A binder at this site on the ubiquitin carboxyl-terminal hydrolase 8-like protein from Euteleostomi faced a mixed surface, where leucine, methionine and aromatic side chains lay among lysines and acids. The chemical problem was to cover the nonpolar groups while leaving the neighboring charges with a partner or with water. All structures and effects described here came from computation, and none was measured by experiment.

Target sequence: MPAVSSGVKDLYLSTNLGDLNKKAEVKPDKINTKSYVQSACKIFKAAEECRLDGDEEKAYVLYMKYLTVYDLIKKRPDFKQQQEFFLSLLGPTSFKKAIEEAEKLSESLKLRYEEVEVRKKLEEKERQEEKKRREDKVEKDGGRASPKGGKEIKKVKEQKELKNGPSIGEDGNQQTD

Starting design, a 79-residue minibinder: QEEEEEEEELEIRLLRALIRRYGLNLRGEGMRALYRRALAILERALENGEALTEEDEEIVDQALEAFRENALEYAEEEQ

Predicted complex (target, then binder):
Amino acid sequence: MPAVSSGVKDLYLSTNLGDLNKKAEVKPDKINTKSYVQSACKIFKAAEECRLDGDEEKAYVLYMKYLTVYDLIKKRPDFKQQQEFFLSLLGPTSFKKAIEEAEKLSESLKLRYEEVEVRKKLEEKERQEEKKRREDKVEKDGGRASPKGGKEIKKVKEQKELKNGPSIGEDGNQQTD
Amino acid sequence: QEEEEEEEELEIRLLRALIRRYGLNLRGEGMRALYRRALAILERALENGEALTEEDEEIVDQALEAFRENALEYAEEEQ
């Protein structure tokens, strides 16, 4: 693939899109509608900041939280009665932006999680083939083991890049407070 | 006119995003069948540039409510 400086952070928050979607859940609550709207504004701003910072996982979670909150409050009678007011607080273009970005991020993350899974399966296969060669070598006293597991696995350099973006302490759970 | 059509499209896209969010974690064939039905409704409306009928809106709304309850039960089981 092209060696373009993307600024996209390595995956760190989840291993699959299903688990990532669980992090976007918003529990129903008796919080008043204005407070939900204010929280949604903060969530959207945080999502935008994460997107610009290249943190696709956190941005996706925050955009989906925003959309979930919006869906929950739009059904409330007081929201409907003051719809223009609440929509002006949220920003009329933020809803469109959140949908567009969530769609893009969903597709990107689906592919990225799939790529990681394929790579993990290849590494597991190589590890088992190496274990088998060591067992065969010990039994045969230095006979040559098959060199089949050594060809393509040298491409695991990406493991170091997973450590370059450790924003663990500020991720989603504490910001929803 | 174009503004109203865009708002309808965005609402359908919202519903699709929420439906897809849950679809990866649904349990049971009944829930998965409901997911496929709700998604098909939304995808058809987007392809045809049409608003949802009241019947279709009800099906999608019921699906979302069911999926939200399912997701909450799933989260509690992991506790």

In the starting model, the binder's first helix lay against the target's helices, the following loop reached target L17, G18 and K22, and the third helix added contacts around target E25 and P28. Each trial edited the working design, meaning the best one so far.

## Trial 1: I19F

I19F in the binder was expected to lower affinity for the target sharply. Neither side chain at this first-helix position kept a steady target contact, and the only loss was the packing of binder N25 on target G18. The contacts did not explain so large an effect, though the ring may have disturbed the binder's own packing.

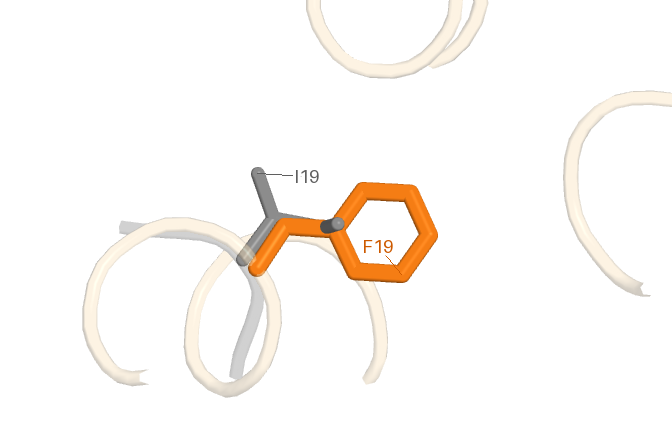
The binder's I19F edit, with no target residue near enough to draw; in close-ups the old side chain is gray, the new one orange and target residues blue. The close-ups each come from a single predicted structure, whose polar contacts are dashed; the text follows the consensus of the predictions, so the two can differ.

## Trial 2: L18R, R21Y and Y74E

Engineered into the working design, L18R, R21Y and Y74E were predicted to loosen binding greatly. In the first helix, binder L18 had packed on target D71, while R21 had paired with target E25, hydrogen-bonded to the backbone of N21 and A24, and packed on M64. Binder Y74, in the third helix, had no steady contact. The variant could not be placed reliably on the target, and no single edit could be blamed.

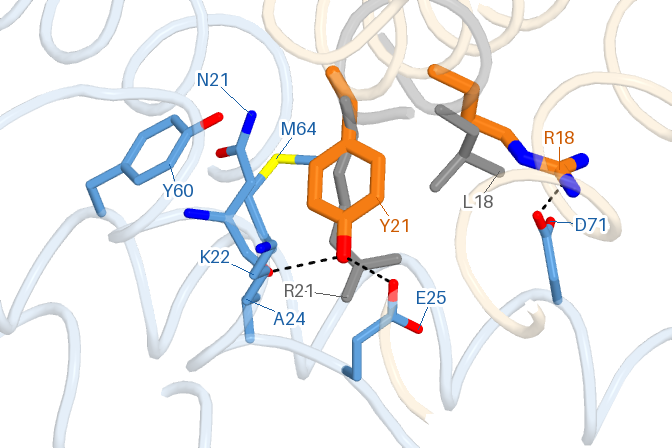
Binder edits R21Y and L18R, with target residues including N21, E25, M64 and D71.

## Trial 3: L18A

The complex with the binder bearing L18A was likely far looser than with the working design. Shortening the leucine that had rested on target D71 was enough to leave the binding geometry uncertain. Its nonpolar bulk probably helped seat the first helix, a job too large for alanine's methyl group.

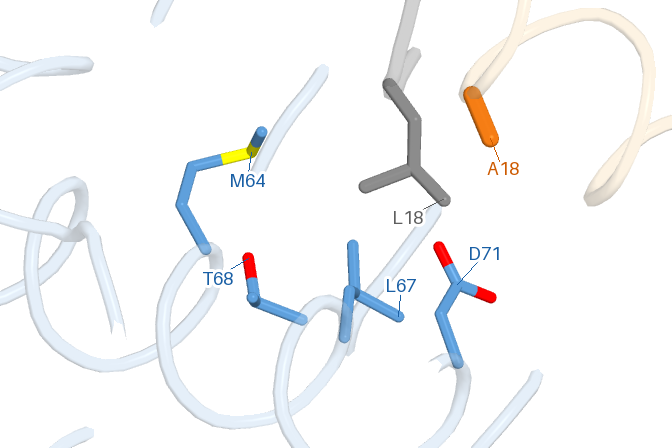
Binder edit L18A beside target M64, L67, T68 and D71.

## Trial 4: L72V

The L72V variant was predicted to associate with the target about as readily as the working design. Leucine in the binder's third helix had touched target P28, and the shorter valine made no steady contact. Binder R21 also shifted its backbone hydrogen bonding away from target A24 toward N21. The proline contact appeared dispensable, and the starting design stayed in place.

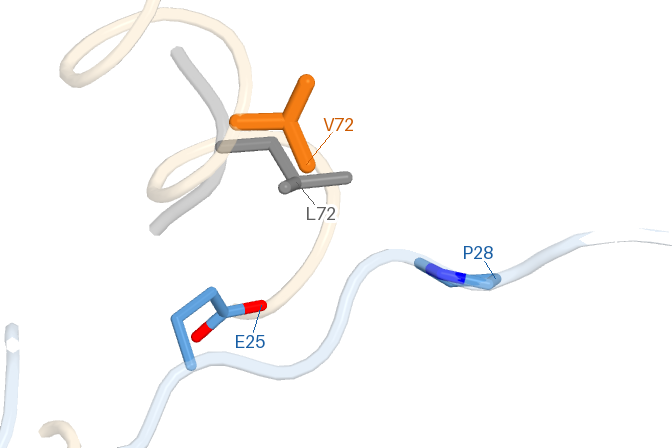
Binder edit L72V near target E25 and P28.

## Trial 5: E11I

E11I in the binder was expected to reduce affinity substantially. The first-helix glutamate had formed a salt bridge with target K74, and with isoleucine no dependable complex emerged. A branched hydrocarbon offers nothing to a lysine's charge, so losing that pairing was a plausible cause.

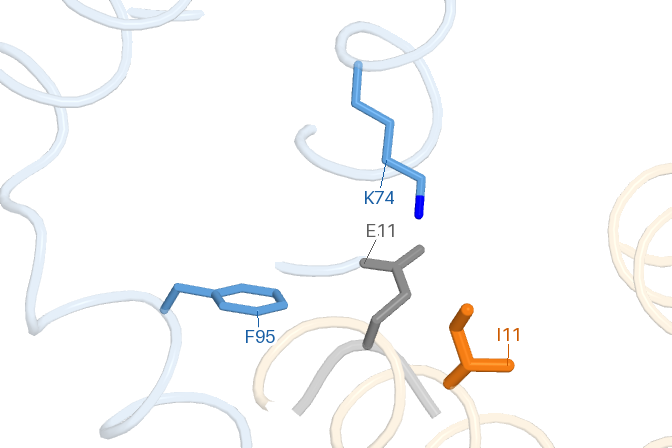
Binder edit E11I, laid onto the earlier design's pose, with target K74 and F95.

## Trial 6: N25E

Introduced into the working design, N25E loosened predicted binding. The asparagine in the binder's loop had hydrogen-bonded to the backbone of target G18 and packed on G18 and K22. Glutamate kept only the K22 packing and formed no salt bridge with it. An amide can donate a hydrogen bond where a carboxylate cannot, which may explain the preference.

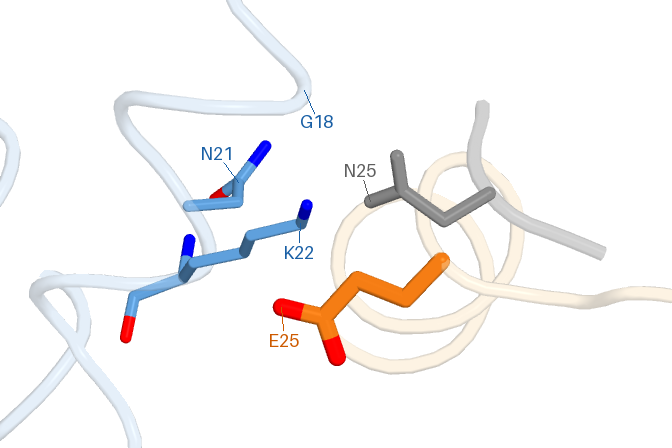
Binder edit N25E beside target G18, N21 and K22.

## Trial 7: L14M, A40G and Y74R

The complex with the binder bearing L14M, A40G and Y74R was likely tighter than with the working design. In the first helix, methionine kept the leucine's contacts with target L67, Y70 and F95 and also reached I99. Position 40, in the second helix, had no steady target contact before or after. The new binder R74 sat near the like charge of target K22, and binder D61 came similarly close to target D71.

A flexible methionine fitting the nonpolar patch more fully was the most plausible benefit, but it was not tested alone. All three edits were carried forward.

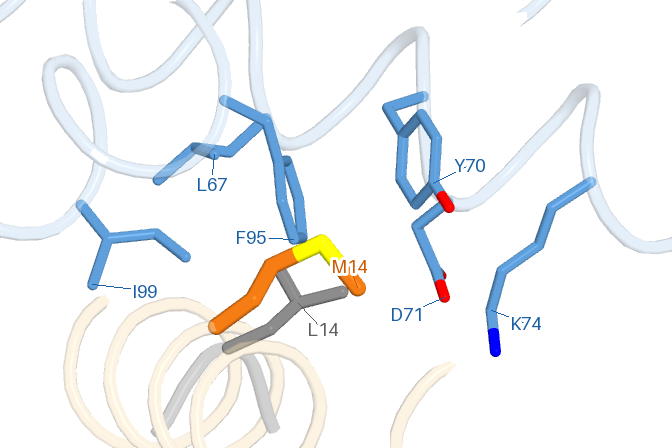
Binder edit L14M among target L67, Y70, D71, K74, F95 and I99.

## Trial 8: A75R

The A75R variant was predicted to bind about as readily as the working design. Neither alanine nor arginine at this third-helix position engaged the target steadily, so the added charge apparently found no partner. A backbone hydrogen bond appeared between binder R21 and target N21, but the edit was not kept.

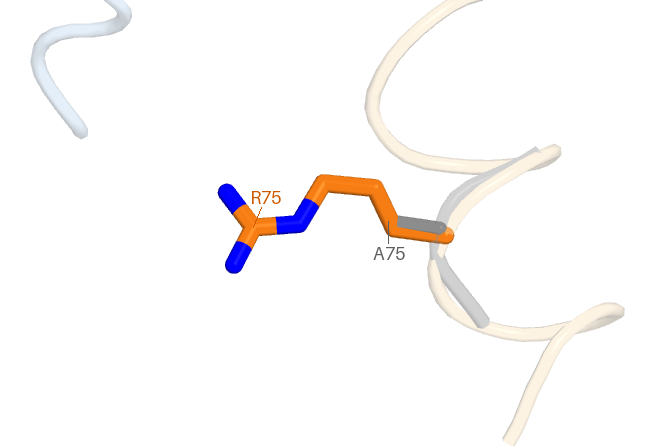
Binder edit A75R, with no target residue close enough to be drawn.

## Trial 9: L18Y

L18Y in the binder was expected to lower affinity severely. In the working design, the leucine now packed on target L67, T68 and D71, whereas the tyrosine variant had no reliable placement. Since alanine had also fared badly, the position seemed to need a particular fit, with alanine too small and the rigid phenol too bulky or too polar.

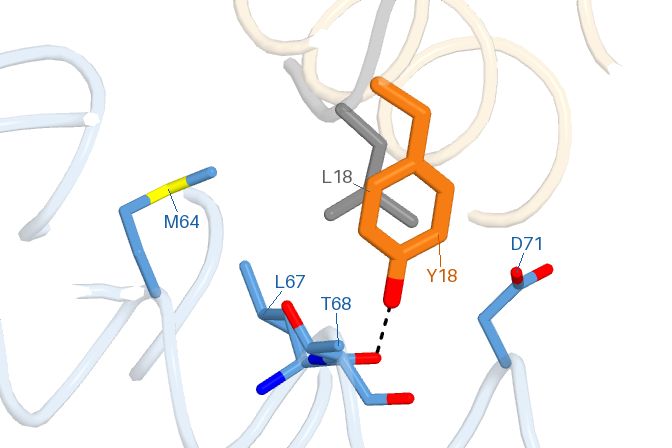
Binder edit L18Y facing target M64, L67, T68 and D71.

## Trial 10: E6Q, R13K and L24R

Built into the working design together, E6Q, R13K and L24R were predicted to loosen binding. In the first helix, Q6 lost the salt bridge to target K96, and K13 only grazed target I99 and E103, where arginine had packed and formed a salt bridge. In the loop, R24 gave up the leucine's packing on target L17 and G18 and approached the positive charge of target K110. Binder L72 picked up a contact with target E25, but each edited position had lost something, and their shares could not be separated.

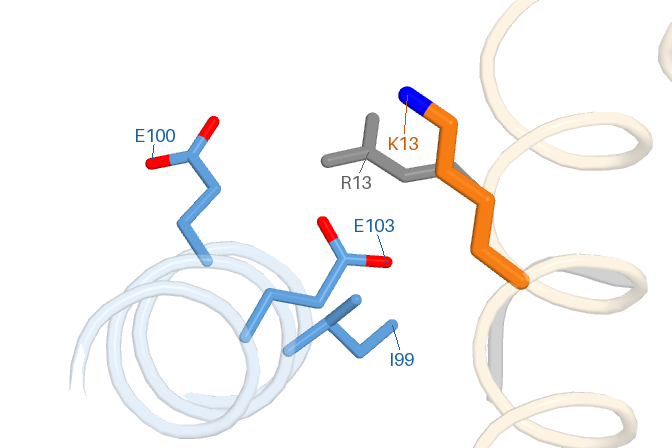
Binder edit R13K beside target I99, E100 and E103.

## Trial 11: L72E

The complex with the binder bearing L72E was likely little different from that with the working design. Binder L72 had no steady target contact in this design, and glutamate made none either. As with valine earlier, this third-helix position seemed to contribute little, and leucine was retained.

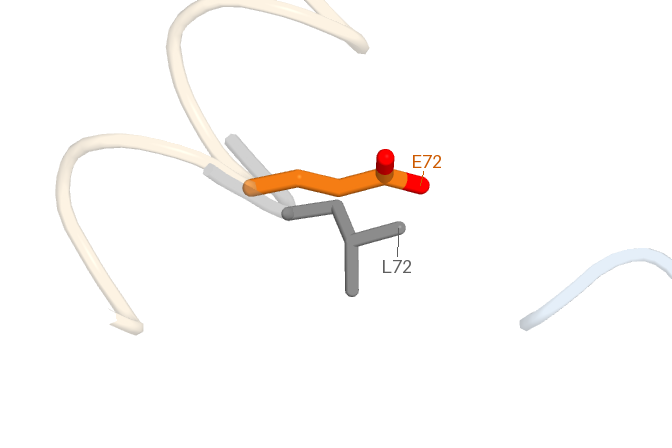
Binder edit L72E, with no target residue within drawing range.

## Trial 12: E6D

The E6D variant was predicted to associate about as readily as the working design. The shorter acid lost the salt bridge to target K96, while binder R21 gained a backbone hydrogen bond to target N21. This pairing near the start of the first helix thus looked optional, which made E6Q a less likely cause of the decline in trial 10. Glutamate stayed.

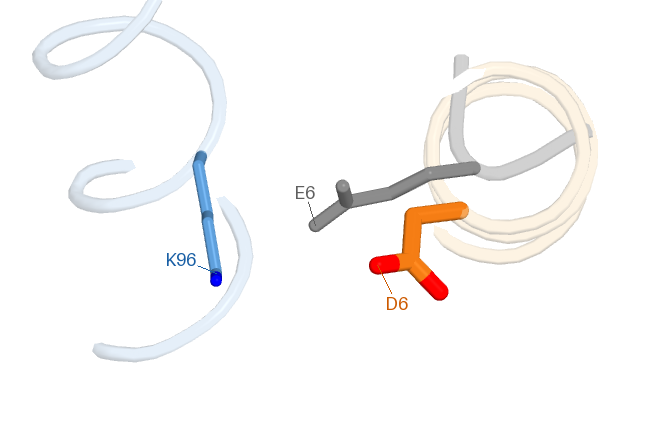
Binder edit E6D near target K96.

## Trial 13: L24F

L24F in the binder was expected to leave affinity essentially intact. Phenylalanine packed on target L17 and G18 just as leucine had, and binder L72 gained a contact with target E25. The loop position seemed to accept either nonpolar shape without rewarding the larger one, so the working design was unchanged.

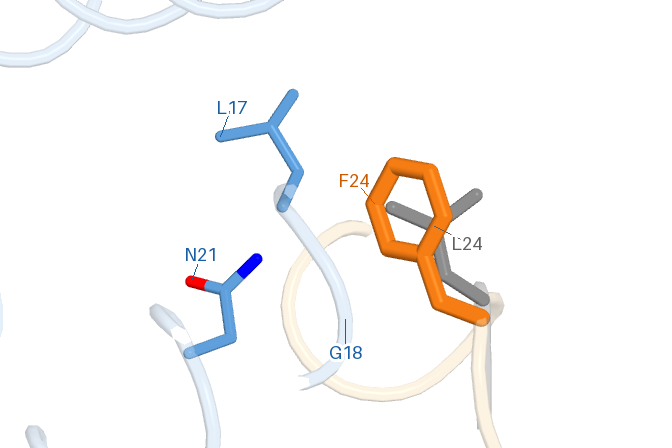
Binder edit L24F beside target L17, G18 and N21.

## Trial 14: L10D

Placed in the working design, L10D loosened predicted binding markedly. The first-helix leucine had packed on target F95, K96 and I99. Aspartate still touched F95 and K96, but it lost I99 and made no salt bridge with the lysine. Holding an unpaired carboxylate against a nonpolar surface probably cost hydration with little in return.

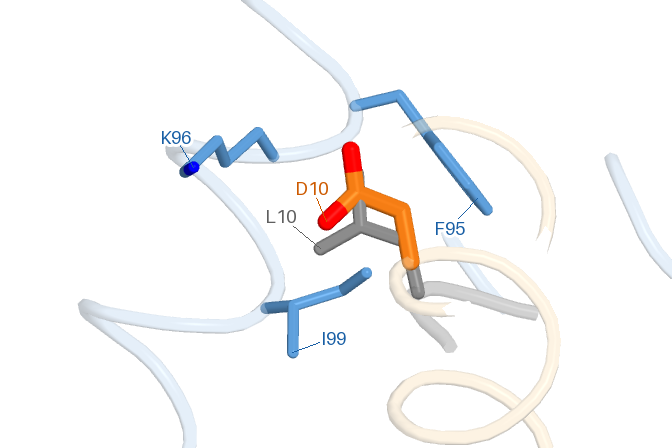
Binder edit L10D with target F95, K96 and I99.

## Trial 15: R74L

The complex with the binder bearing R74L was likely about as tight as with the working design. Leucine made no steady contact, the like-charge approaches of binder R74 to target K22 and binder D61 to target D71 disappeared, and binder R21 gained a backbone hydrogen bond to target N21. Those charge approaches evidently cost little, and the arginine seemed unnecessary for the gain in trial 7. It nevertheless remained in the working design.

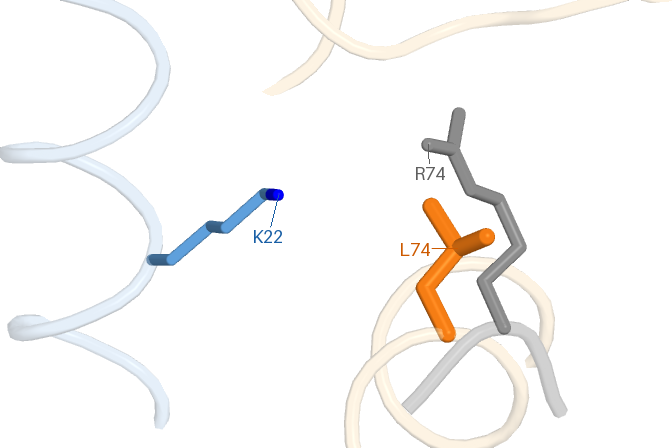
Binder edit R74L near target K22.

## Trial 16: A17L

The A17L variant was predicted to associate more readily than the working design. Alanine in the first helix had touched only target M64, while leucine also reached I99, A102 and E103. It probably filled spare room between the target's helices, burying more nonpolar surface. Elsewhere, binder R68 gained packing on target P28, and binder L10 lost contact with target F95. A17L was carried forward.

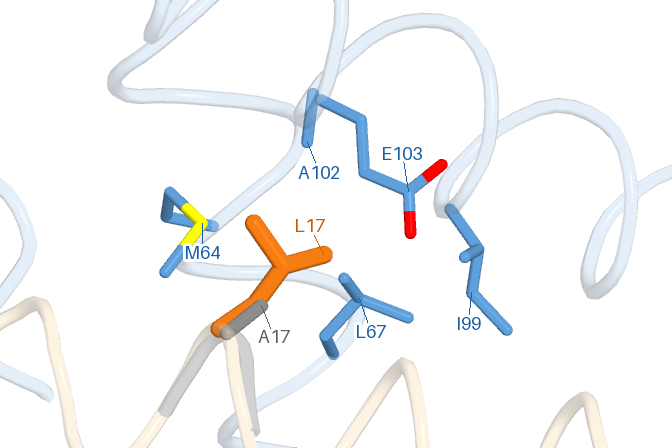
Binder edit A17L among target M64, L67, I99, A102 and E103.

## Trial 17: L17D, L18R and L72A

L17D, L18R and L72A in the binder were together expected to lower affinity drastically. Binder L17 had covered target M64, I99, A102 and E103, binder L18 had covered L67, T68 and D71, and binder L72 had lain on E25, K27 and P28. No trustworthy complex was obtained. Given the earlier tolerance at position 72, putting charges into the first helix's packing face was the likelier cause, although the edits were not separated.

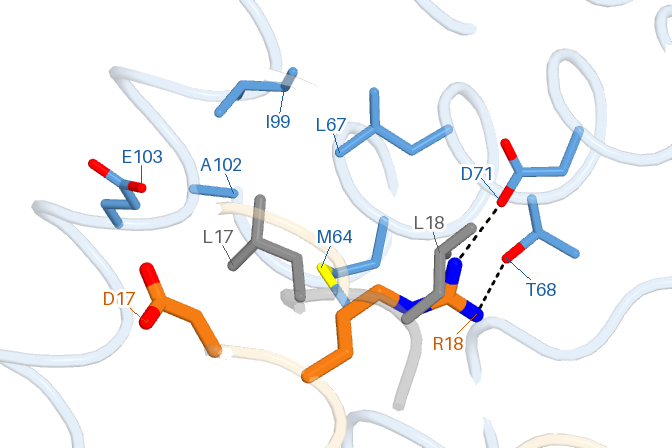
Binder edits L17D and L18R, with target residues including M64, L67, D71 and I99.

## Trial 18: R21M

Engineered into the working design, R21M tightened predicted binding. Methionine kept the arginine's packing on target N21, A24 and M64, and its own backbone hydrogen-bonded to target N21. The salt bridge to target E25 was lost, as was binder Y22's hydrogen bond to that residue. However, binder R74 now paired with E25 and packed on target K22, and binder E78 formed a salt bridge with K22.

Position 21 may therefore have needed mainly a flexible nonpolar chain, with the third helix taking over the charge pairing. The edit was kept.

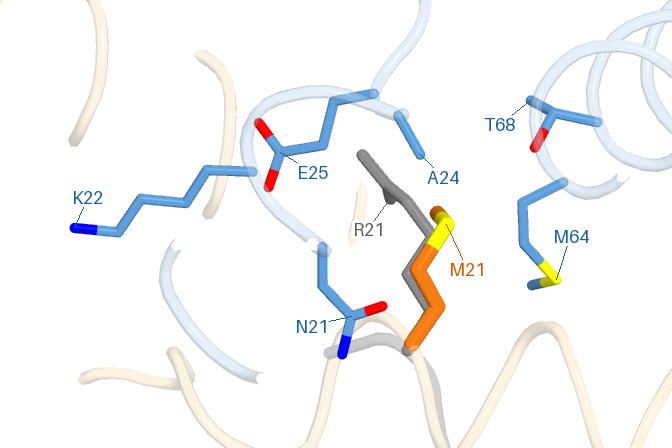
Binder edit R21M beside target N21, K22, A24, E25, M64 and T68.

## What the target favored

The best design combined L14M, A17L, R21M, A40G and Y74R. Its modelled interface was confident, and it was predicted to bind far better than the starting design.

Final sequence: QEEEEEEEELEIRMLRLLIRMYGLNLRGEGMRALYRRALGILERALENGEALTEEDEEIVDQALEAFRENALERAEEEQ

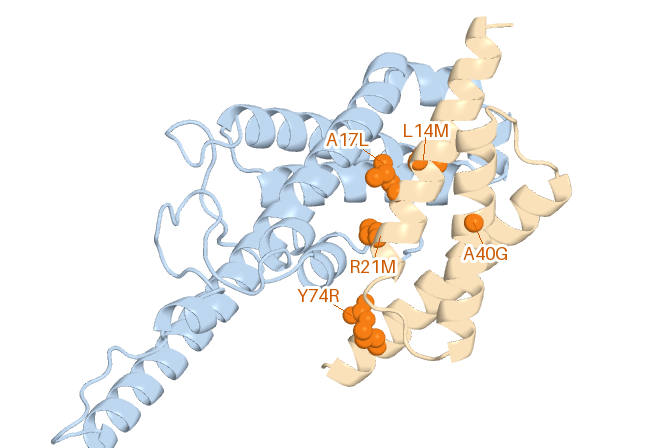
The final complex, with the target pale blue, the binder pale orange and side chains that differ from the start as orange spheres.

The predictions favored a nonpolar face on the binder's first helix, formed by L10, M14, L17, L18 and M21, covering target A24, M64, L67, Y70, F95 and I99. Leucine was preferred to alanine at 17 and to both alanine and tyrosine at 18. Methionine was preferred to arginine at 21, while its benefit at 14 remained an inference.

Around that face, the models favored an acid at binder position 11 for target K74 and asparagine at 25 for the backbone of target G18. Leucine or phenylalanine served at 24. Binder R13 and R16 paired with target E103, though neither was tested alone. Positions 6, 72, 74 and 75 tolerated the single edits tried, but R74 acquired its salt bridge only afterward and might matter more alongside M21.

The predictions argued against introducing charges into the nonpolar face, even with an opposite charge nearby on the target. They also disfavored shrinking or enlarging binder L18, removing the polar partners at 11 and 25, and placing phenylalanine at 19, despite that position's lack of steady target contact.